The target was a bacterial DUF2019 domain-containing protein: MTIDEIKIAYRMHATAHGKATMTGDYKAANRSHDELVALVPVMRSFGEAGTAALRELTEDADEAVVCWSATHLLASDEGKALGALEPLARKPGPIGFNAKMVIQQWKKGELPLP

The starting antibody Fv, numbered sequentially along each chain, was: VH: DVQLQESGPGLVKPSQSLSLTCSVTGYPITFFFSWNWIRQFPGNKLEWMGYINFYGDTQYNPSLKNRVSITRDTSKNQFFLKLNSVTAEDTARYYCTRESGKNAYWGQGTLVTVSA VL: DIVMTQSQKFMSTSVGDRVSITCKASQNIDKEVAWYQQKPGQSPKLLIYSATNRHTGVPDRFTGSGSGTDFTLTINNMKSEDLADYFCQQDLENPDTFGAGTKLELK

The predicted pose of the binder on its target:
């Protein structure tokens, strides 16, 4: 896959995760989660191009895309990642809760990342 | 590194409640997955009972509605099964699992016998 | 509820054989099927998810196939350690439902 194809797939699965989460379809959300996590090693194999792709995704209009890409960006660019996560974490609902948990687990050194 | 372990009483009297604990190590129960209870009857039939997800929302098998509840204690990284008004037909091996579109992580299971 | 039917409760087989275990869903479930192996005294072990994908560590002699309503788990070059119960499961919609299982036995 090219980096552009990976970005498209990543956005698609993150958007699907967000929709499933907001409607309470956690089985579908968990499937989308697995697809996203599988893309992270592939993105990482592109080196800086993969990191740049994650940075771009943190500026997406879809909050689920922002939450996921910022989560996966934490180890490579903590400042950018936290800057994207903190506004989300203040929002009510499941995406805000996810962002809050990501920040909490990251600060404790306990966040599981692919 | 993810490990799940069931615990609770092995013997419960009819009409009482069955209560089980799943202790999870190596992964926070608040991070992105659903946490299931699945039971296996004598004769090997498997039945999904329900889940509590990373956000704390629950879903239950309709065949068990009004008898089953699943709760959690995030400070201990544990989730719990309560099944009310049990009968001998609830005798089974009870498993907890982590679901991520597939059940790749299972506890070893705990046998619960419902007998007078 | 989606009913998962494993029509063969027992299958007699020999080491080295190719064995096919079938599972039929009561409605179209696309590829949302998992297969599990269970040996006596053990928890079920995931073999195949999404109808065809082998879980990590599963030998390549295990293959899954099918889509829609008809699914097959195939064991090529059957080994003595493959004698077990095998279950299919749909996870398209709640409640998750399992087949009744197929036990592989030696001839």
């Amino acid at each position: 896959m090219t980096i552009d194809e990976i970005k498209i797939a990543y956005r698609m699965h993150a958007t699907a995760h967000g929709k499933a989460t907001m409607t309470g379809d956690y089985k579908a959300a968990n499937r989308s989660h697995d697809e996203l996590v599988a893309l992270v090693p592939v993105m990482r194999s592109f080196g800086e191009a993969g990191t740049a792709a994650l940075r771009e995704l943190t500026e997406d209009a879809d909050e689920a895309v922002v939450c996921w890409s910022a989560t996966h960006l934490l180890a490579s660019d903590e400042g950018k990642a936290l800057g994207a996560l903190e506004p989300l974490a203040r929002k009510p609902g499941p995406i805000g809760f996810n962002a809050k948990m990501v920040i909490q687990q990251w600060k404790k050194g306990e966040l599981p990342l692919p | 590194d993810v490990q799940l372990q069931e615990s609770g009483p092995g013997l419960v009297k009819p009409s009482q409640s069955l209560s089980l604990t799943c202790s999870v190590t190596g992964y926070p129960i608040t991070f992105f997955f659903s946490w299931n209870w699945i039971r296996q009857f004598p004769g090997n039939k498997l039945e999904w009972m329900g889940y509590i997800n990373f956000y704390g929302d629950t879903q239950y098998n309709p065949s068990l509605k009004n008898r089953v509840s699943i709760t959690r204690d995030t400070s201990k990284n544990q989730f719990f099964l309560k099944l009310n008004s049990v009968t001998a037909e609830d005798t089974a091996r009870y498993y907890c699992t982590r679901e991520s579109g597939k059940n790749a992580y299972w506890g070893q299971g705990t046998l619960v016998t419902v007998s007078a | 509820d989606i009913v998962m039917t494993q029509s063969q409760k027992f299958m007699s087989t020999s080491v080295g054989d190719r064995v096919s275990i079938t599972c039929k869903a009561s409605q179209n479930i696309d590829k949302e099927v998992a297969w599990y192996q269970q040996k006596p005294g053990q928890s079920p072990k995931l073999l195949i998810y999404s109808a065809t994908n082998r879980h990590t560590g599963v030998p390549d002699r295990f293959t899954g196939s099918g889509s829609g309503t008809d699914f097959t788990l195939t064991i090529n070059n059957m080994k003595s350690e493959d004698l077990a119960d095998y279950f299919c499961q749909q996870d398209l919609e709640n409640p998750d439902t399992f087949g009744a299982g197929t036990k592989l036995e030696l001839k």

All structures and outcomes described here are unverified predictions from a structural model, not measurements.

The first step paired heavy N53F with light E93N, and the predicted interaction lost strength against the starting design, the initial reference. The substitutions added an aromatic ring to CDR-H2 and removed a negative charge from CDR-L3. Neither design had a reliable pose, so contacts could not explain the loss.

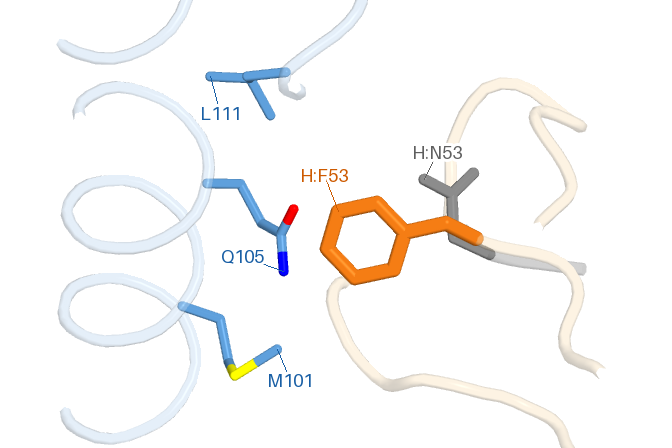
Heavy N53F near target M101, Q105 and L111, with the old binder overlaid on the new pose (old side chain gray, new orange, target blue). In every panel, a dashed line is a polar contact in that particular model; a bond that most other predictions lack is treated as absent in the text.

With heavy Y55G, affinity probably sank below the reference. Glycine removed a large CDR-H2 side chain and allowed more backbone freedom, but the binding mode remained uncertain.

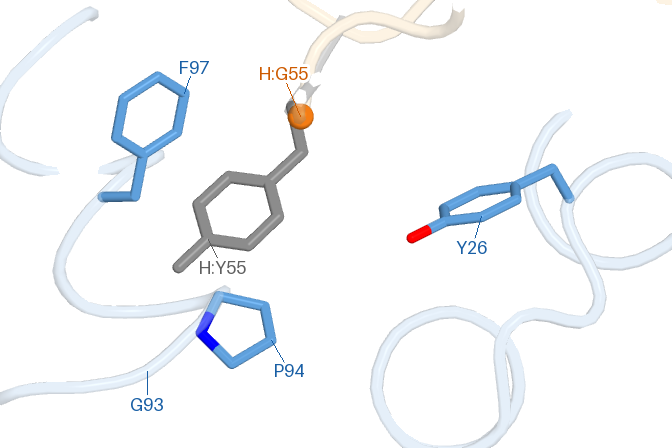
Heavy Y55G with target Y26, G93, P94 and F97.

With light E32R, predicted engagement with the target faded. This reversed a charge in CDR-L1, again without a pose dependable enough to interpret.

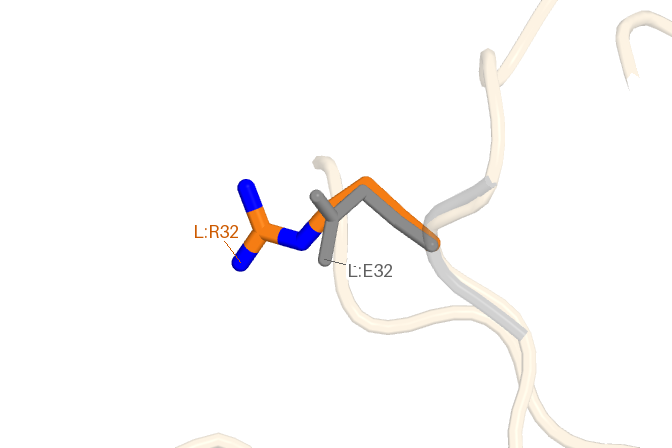
Light E32R, with the old binder overlaid on the new pose and no target residue close enough to draw.

Heavy P28L with heavy S34G gave a binder predicted to be looser than the reference. Both substitutions could have made CDR-H1 more flexible, though the model could not place the antibody with confidence.

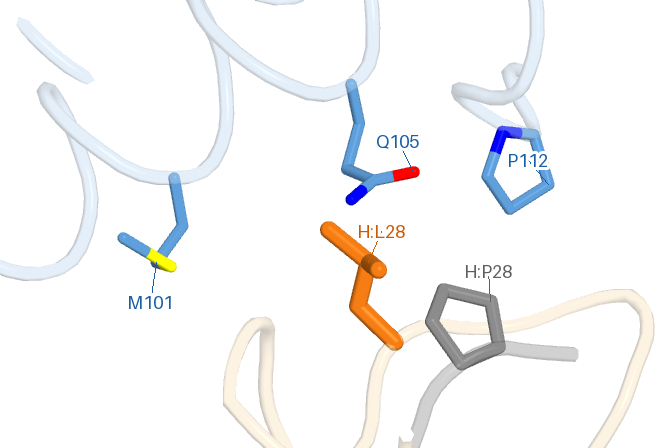
Heavy P28L with target M101, Q105 and P112.

The variant carrying heavy S34M and heavy F54T was expected to underperform the reference. CDR-H1 gained a flexible hydrophobic side chain and CDR-H2 lost a ring, but no trustworthy contacts emerged.

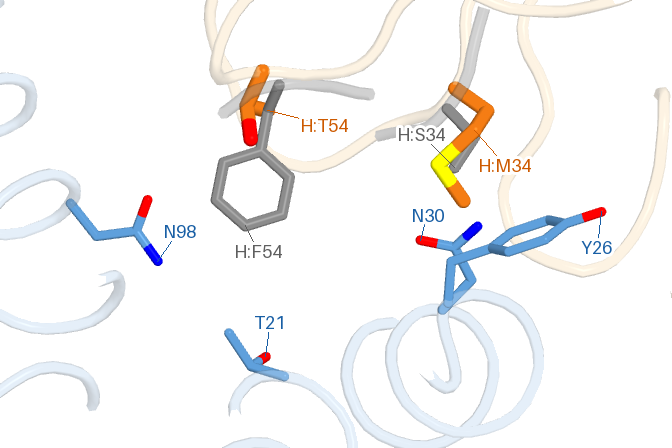
Heavy S34M and F54T with target T21, Y26, N30 and N98.

With heavy F32T and heavy S34Y, the predicted interaction gained greatly in strength, and this variant became the reference. A well-defined pose appeared. Heavy T32 packed against target H33 and W68, hydrogen-bonded to H33, and made a backbone hydrogen bond with target H17.

Heavy Y34 lay against target Y26 and A29, with a hydrogen bond to the backbone of target T21 and a backbone hydrogen bond with target N30. Tyrosine offers both a broad ring and a far-reaching hydroxyl, which serine, glycine and methionine cannot match. That may have anchored CDR-H1, although neither substitution was tested alone.

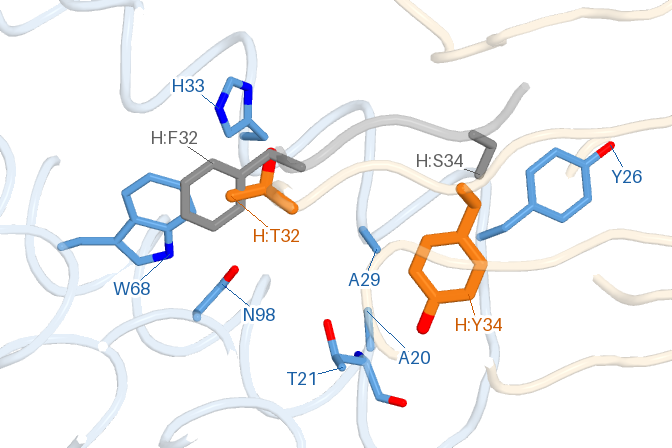
Heavy F32T and S34Y with target A20, T21, Y26, A29, H33, W68 and N98.

With heavy F31L and light E32Y, affinity probably rose above the reference, and both were carried forward. Heavy L31 kept the phenylalanine's contacts with hydrophobic target V102, L111 and P112, while adding M101 and a backbone hydrogen bond with target N98.

Light Y32 exchanged a salt bridge with target R31 for packing against it, an arrangement that suits an aromatic ring beside arginine. Light D91 and L92 also gained backbone hydrogen bonds with that arginine, while heavy T32 lost contact with target W68. Either substitution could have supplied the gain.

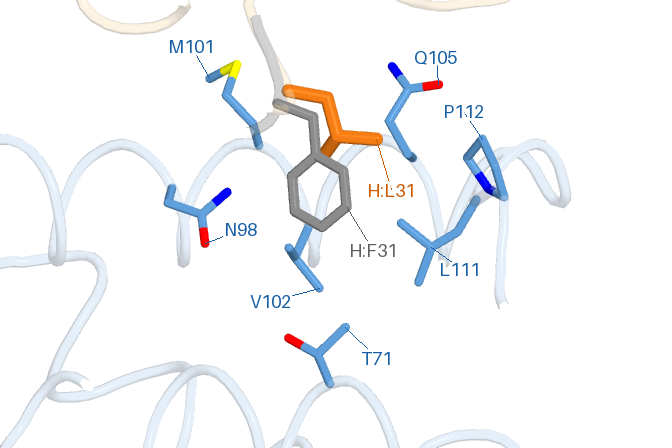
Heavy F31L with target T71, N98, M101, V102, Q105, L111 and P112.

With heavy T32F and heavy F33T, predicted engagement intensified, making this the new reference. Heavy T32 had by then only grazed target H33 and N98. The restored phenylalanine nestled among target H17, H33, W68, T71, N98 and V102, with backbone hydrogen bonds to H17 and N98. Heavy T33 still packed against target H33, as its predecessor had, while heavy L31 lost its links to target N98 and L111.

The ring seemed to fill this pocket better, although the smaller neighbor may have helped. Its return also showed that threonine at heavy position 32 was not needed for a well-defined pose.

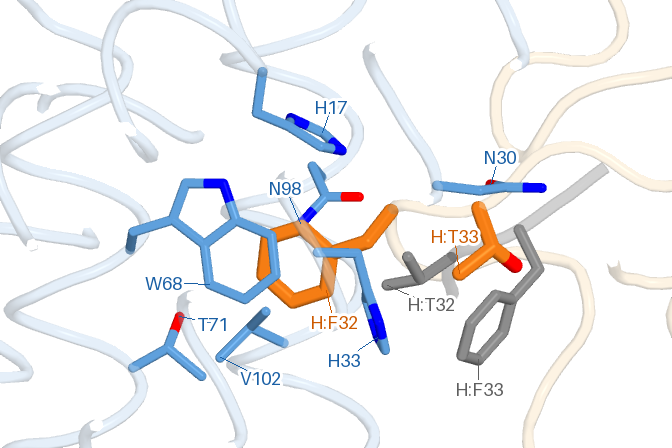
Heavy T32F and F33T with target H17, N30, H33, W68, T71, N98 and V102.

Heavy Y27Q with light L92M gave a binder predicted to be far looser than the reference. Heavy Y27 had hydrogen-bonded to target H33 and packed against H33 and P112, whereas glutamine only brushed P112. Light position 92 made little contact either way. Losing the tyrosine was the more plausible cause, though heavy F54 also lost contact with target F97.

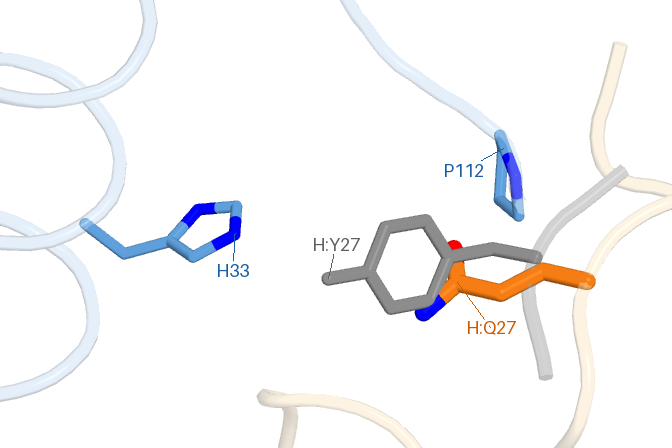
Heavy Y27Q with target H33 and P112.

The variant carrying heavy L31Y and heavy F54W was expected to underperform the reference by a wide margin. Heavy Y31 gave up target M101, kept V102 and reached T71, L111 and P112. Heavy W54 traded target P94 for H17, retaining T21, F97 and N98. Heavy F32 lost its backbone hydrogen bond with target N98, although CDR-H3 gained hydrogen bonds elsewhere. The larger rings may have disturbed the fit, but the contacts did not fully explain so large a drop.

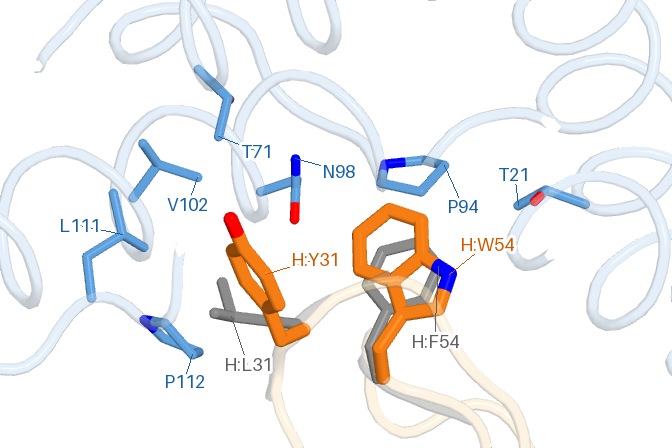
Heavy L31Y and F54W with target T21, T71, P94, N98, V102, L111 and P112.

With heavy F32I and light Y32K, the predicted interaction lost much of its strength against the reference. Heavy I32 kept the backbone hydrogen bonds but no longer packed against target H33, T71 or V102, suggesting an underfilled pocket. Light K32 replaced a ring resting on target R31 with a positive charge close to it, which was likely repulsive. Both could have contributed.

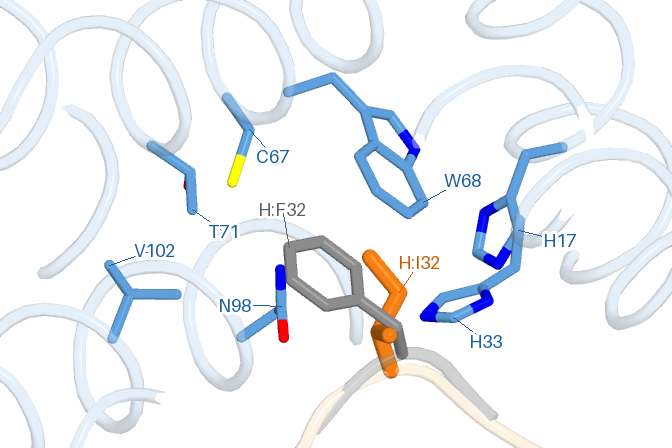
Heavy F32I with target H17, H33, C67, W68, T71, N98 and V102.

With heavy G101P and light Y32S, affinity probably sank below the reference. Heavy position 101, in CDR-H3, hardly met the target as either residue, though proline could have constrained the loop. Light S32 seemed too small to cover target R31. The salt bridge from light D91 to target K27 also vanished, as did hydrogen bonds from heavy Y51 and light N94 to the target G24 backbone. New hydrogen bonds from heavy Q59 and S100 apparently did not compensate.

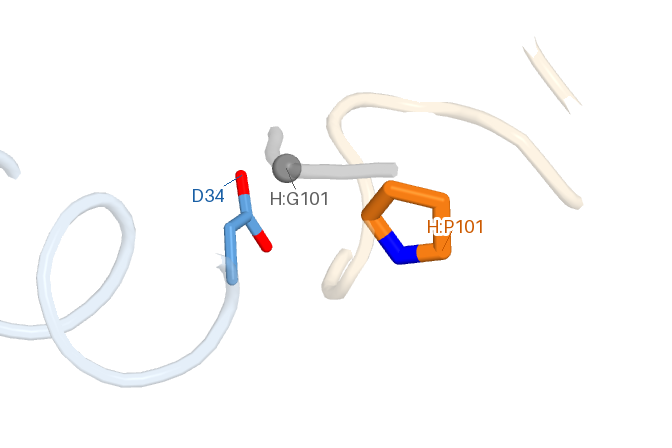
Heavy G101P with target D34, the old binder overlaid on the new pose.

With heavy Y55I and light N94K, predicted engagement faded sharply. Heavy Y55 had rested on target G93, P94 and F97, a surface suited to a flat ring. Light N94 had hydrogen-bonded to the target G24 backbone and packed against target Y26. The variant had no reliable pose, so the loss could not be traced to either site.

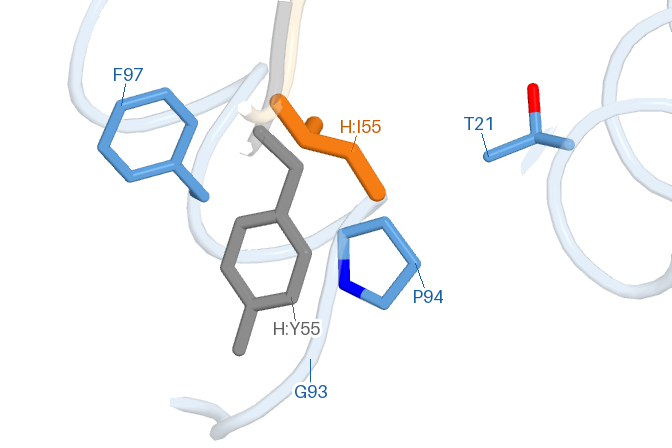
Heavy Y55I with target T21, G93, P94 and F97, the variant overlaid on the earlier design's pose.

Heavy K102R gave a binder predicted to be tighter, and it became the reference. In CDR-H3, lysine had formed a salt bridge with target E35, plus packing and a backbone hydrogen bond with target D34. Arginine kept these and added packing against target E35 and A38. This single substitution suggested that a broader positive group suited the acidic stretch of helix.

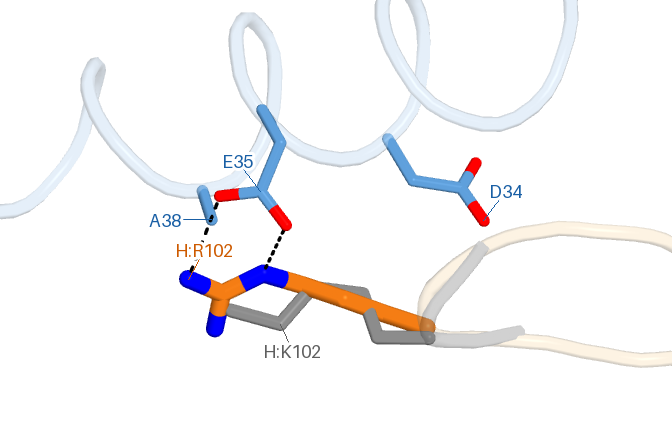
Heavy K102R with target D34, E35 and A38.

The variant carrying heavy Y27F and heavy R102K was expected to fall far short of the reference. Without the hydroxyl, heavy F27 retained target P112 but lost both its hydrogen bond and its packing with target H33. Heavy K102 only packed against target D34, and heavy F32 lost its links to target H17's hydrogen-bonding partner role, T71 and V102. The drop exceeded the earlier gain from arginine, suggesting that the missing hydroxyl mattered too.

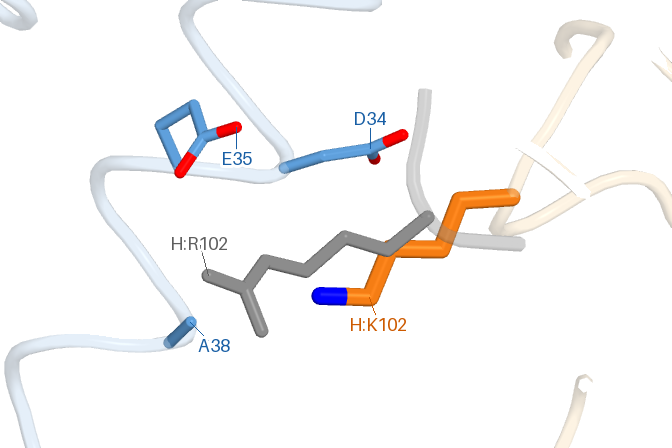
Heavy R102K with target D34, E35 and A38.

With heavy Y27H, the predicted interaction lost strength against the reference. Histidine scarcely reached target H33 and lost P112, while heavy Y34 lost contact with target G24. Although aromatic and able to hydrogen-bond, histidine was probably too short to stand in for tyrosine.

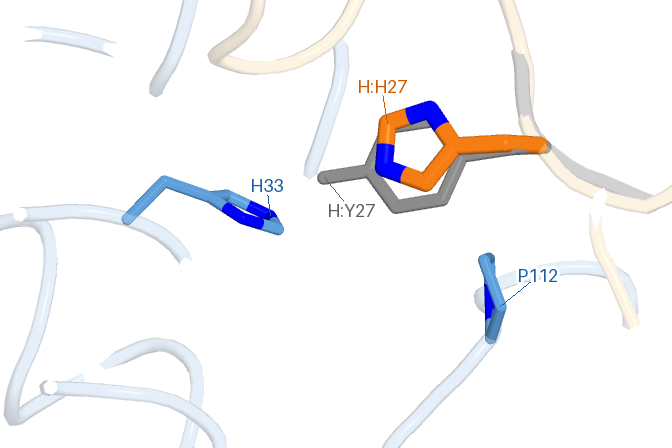
Heavy Y27H with target H33 and P112.

The best design overall carried heavy F31L, F33T, S34Y and K102R with light E32Y. It had a confidently modelled interface and was predicted to bind far better than the start: VH: DVQLQESGPGLVKPSQSLSLTCSVTGYPITLFTYWNWIRQFPGNKLEWMGYINFYGDTQYNPSLKNRVSITRDTSKNQFFLKLNSVTAEDTARYYCTRESGRNAYWGQGTLVTVSA VL: DIVMTQSQKFMSTSVGDRVSITCKASQNIDKYVAWYQQKPGQSPKLLIYSATNRHTGVPDRFTGSGSGTDFTLTINNMKSEDLADYFCQQDLENPDTFGAGTKLELK

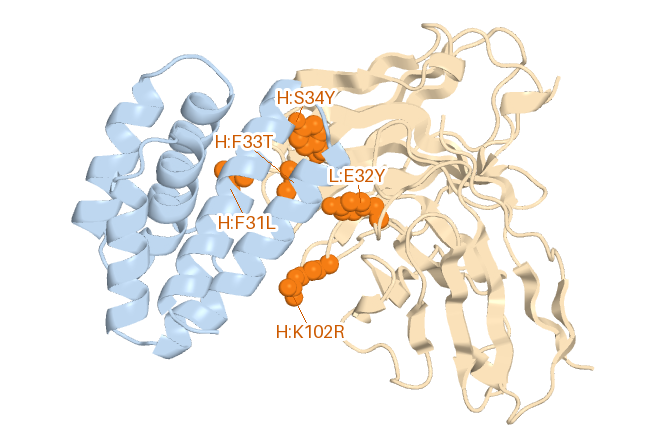
The final complex, with the target pale blue, the binder pale orange and side chains differing from the start as orange spheres.

The predictions favored an interface centered on CDR-H1: tyrosine at heavy 27 to hydrogen-bond with target H33, leucine at heavy 31 against target M101 and V102, phenylalanine at heavy 32 in the pocket by target W68, and tyrosine at heavy 34 reaching target T21 and Y26. Heavy F54 and Y55 covered target P94 and F97. Charged patches favored arginine at heavy 102 beside target D34 and E35, tyrosine at light 32 over target R31, and the retained light D91 pairing with target K27 and R31.

The predictions argued against replacing heavy Y27. With less certainty, since these changes mostly came in pairs, they also disfavored enlarging heavy 31 and 54 together, removing the rings at heavy 32 or 55 from the best design, and placing a small or positive side chain at light 32.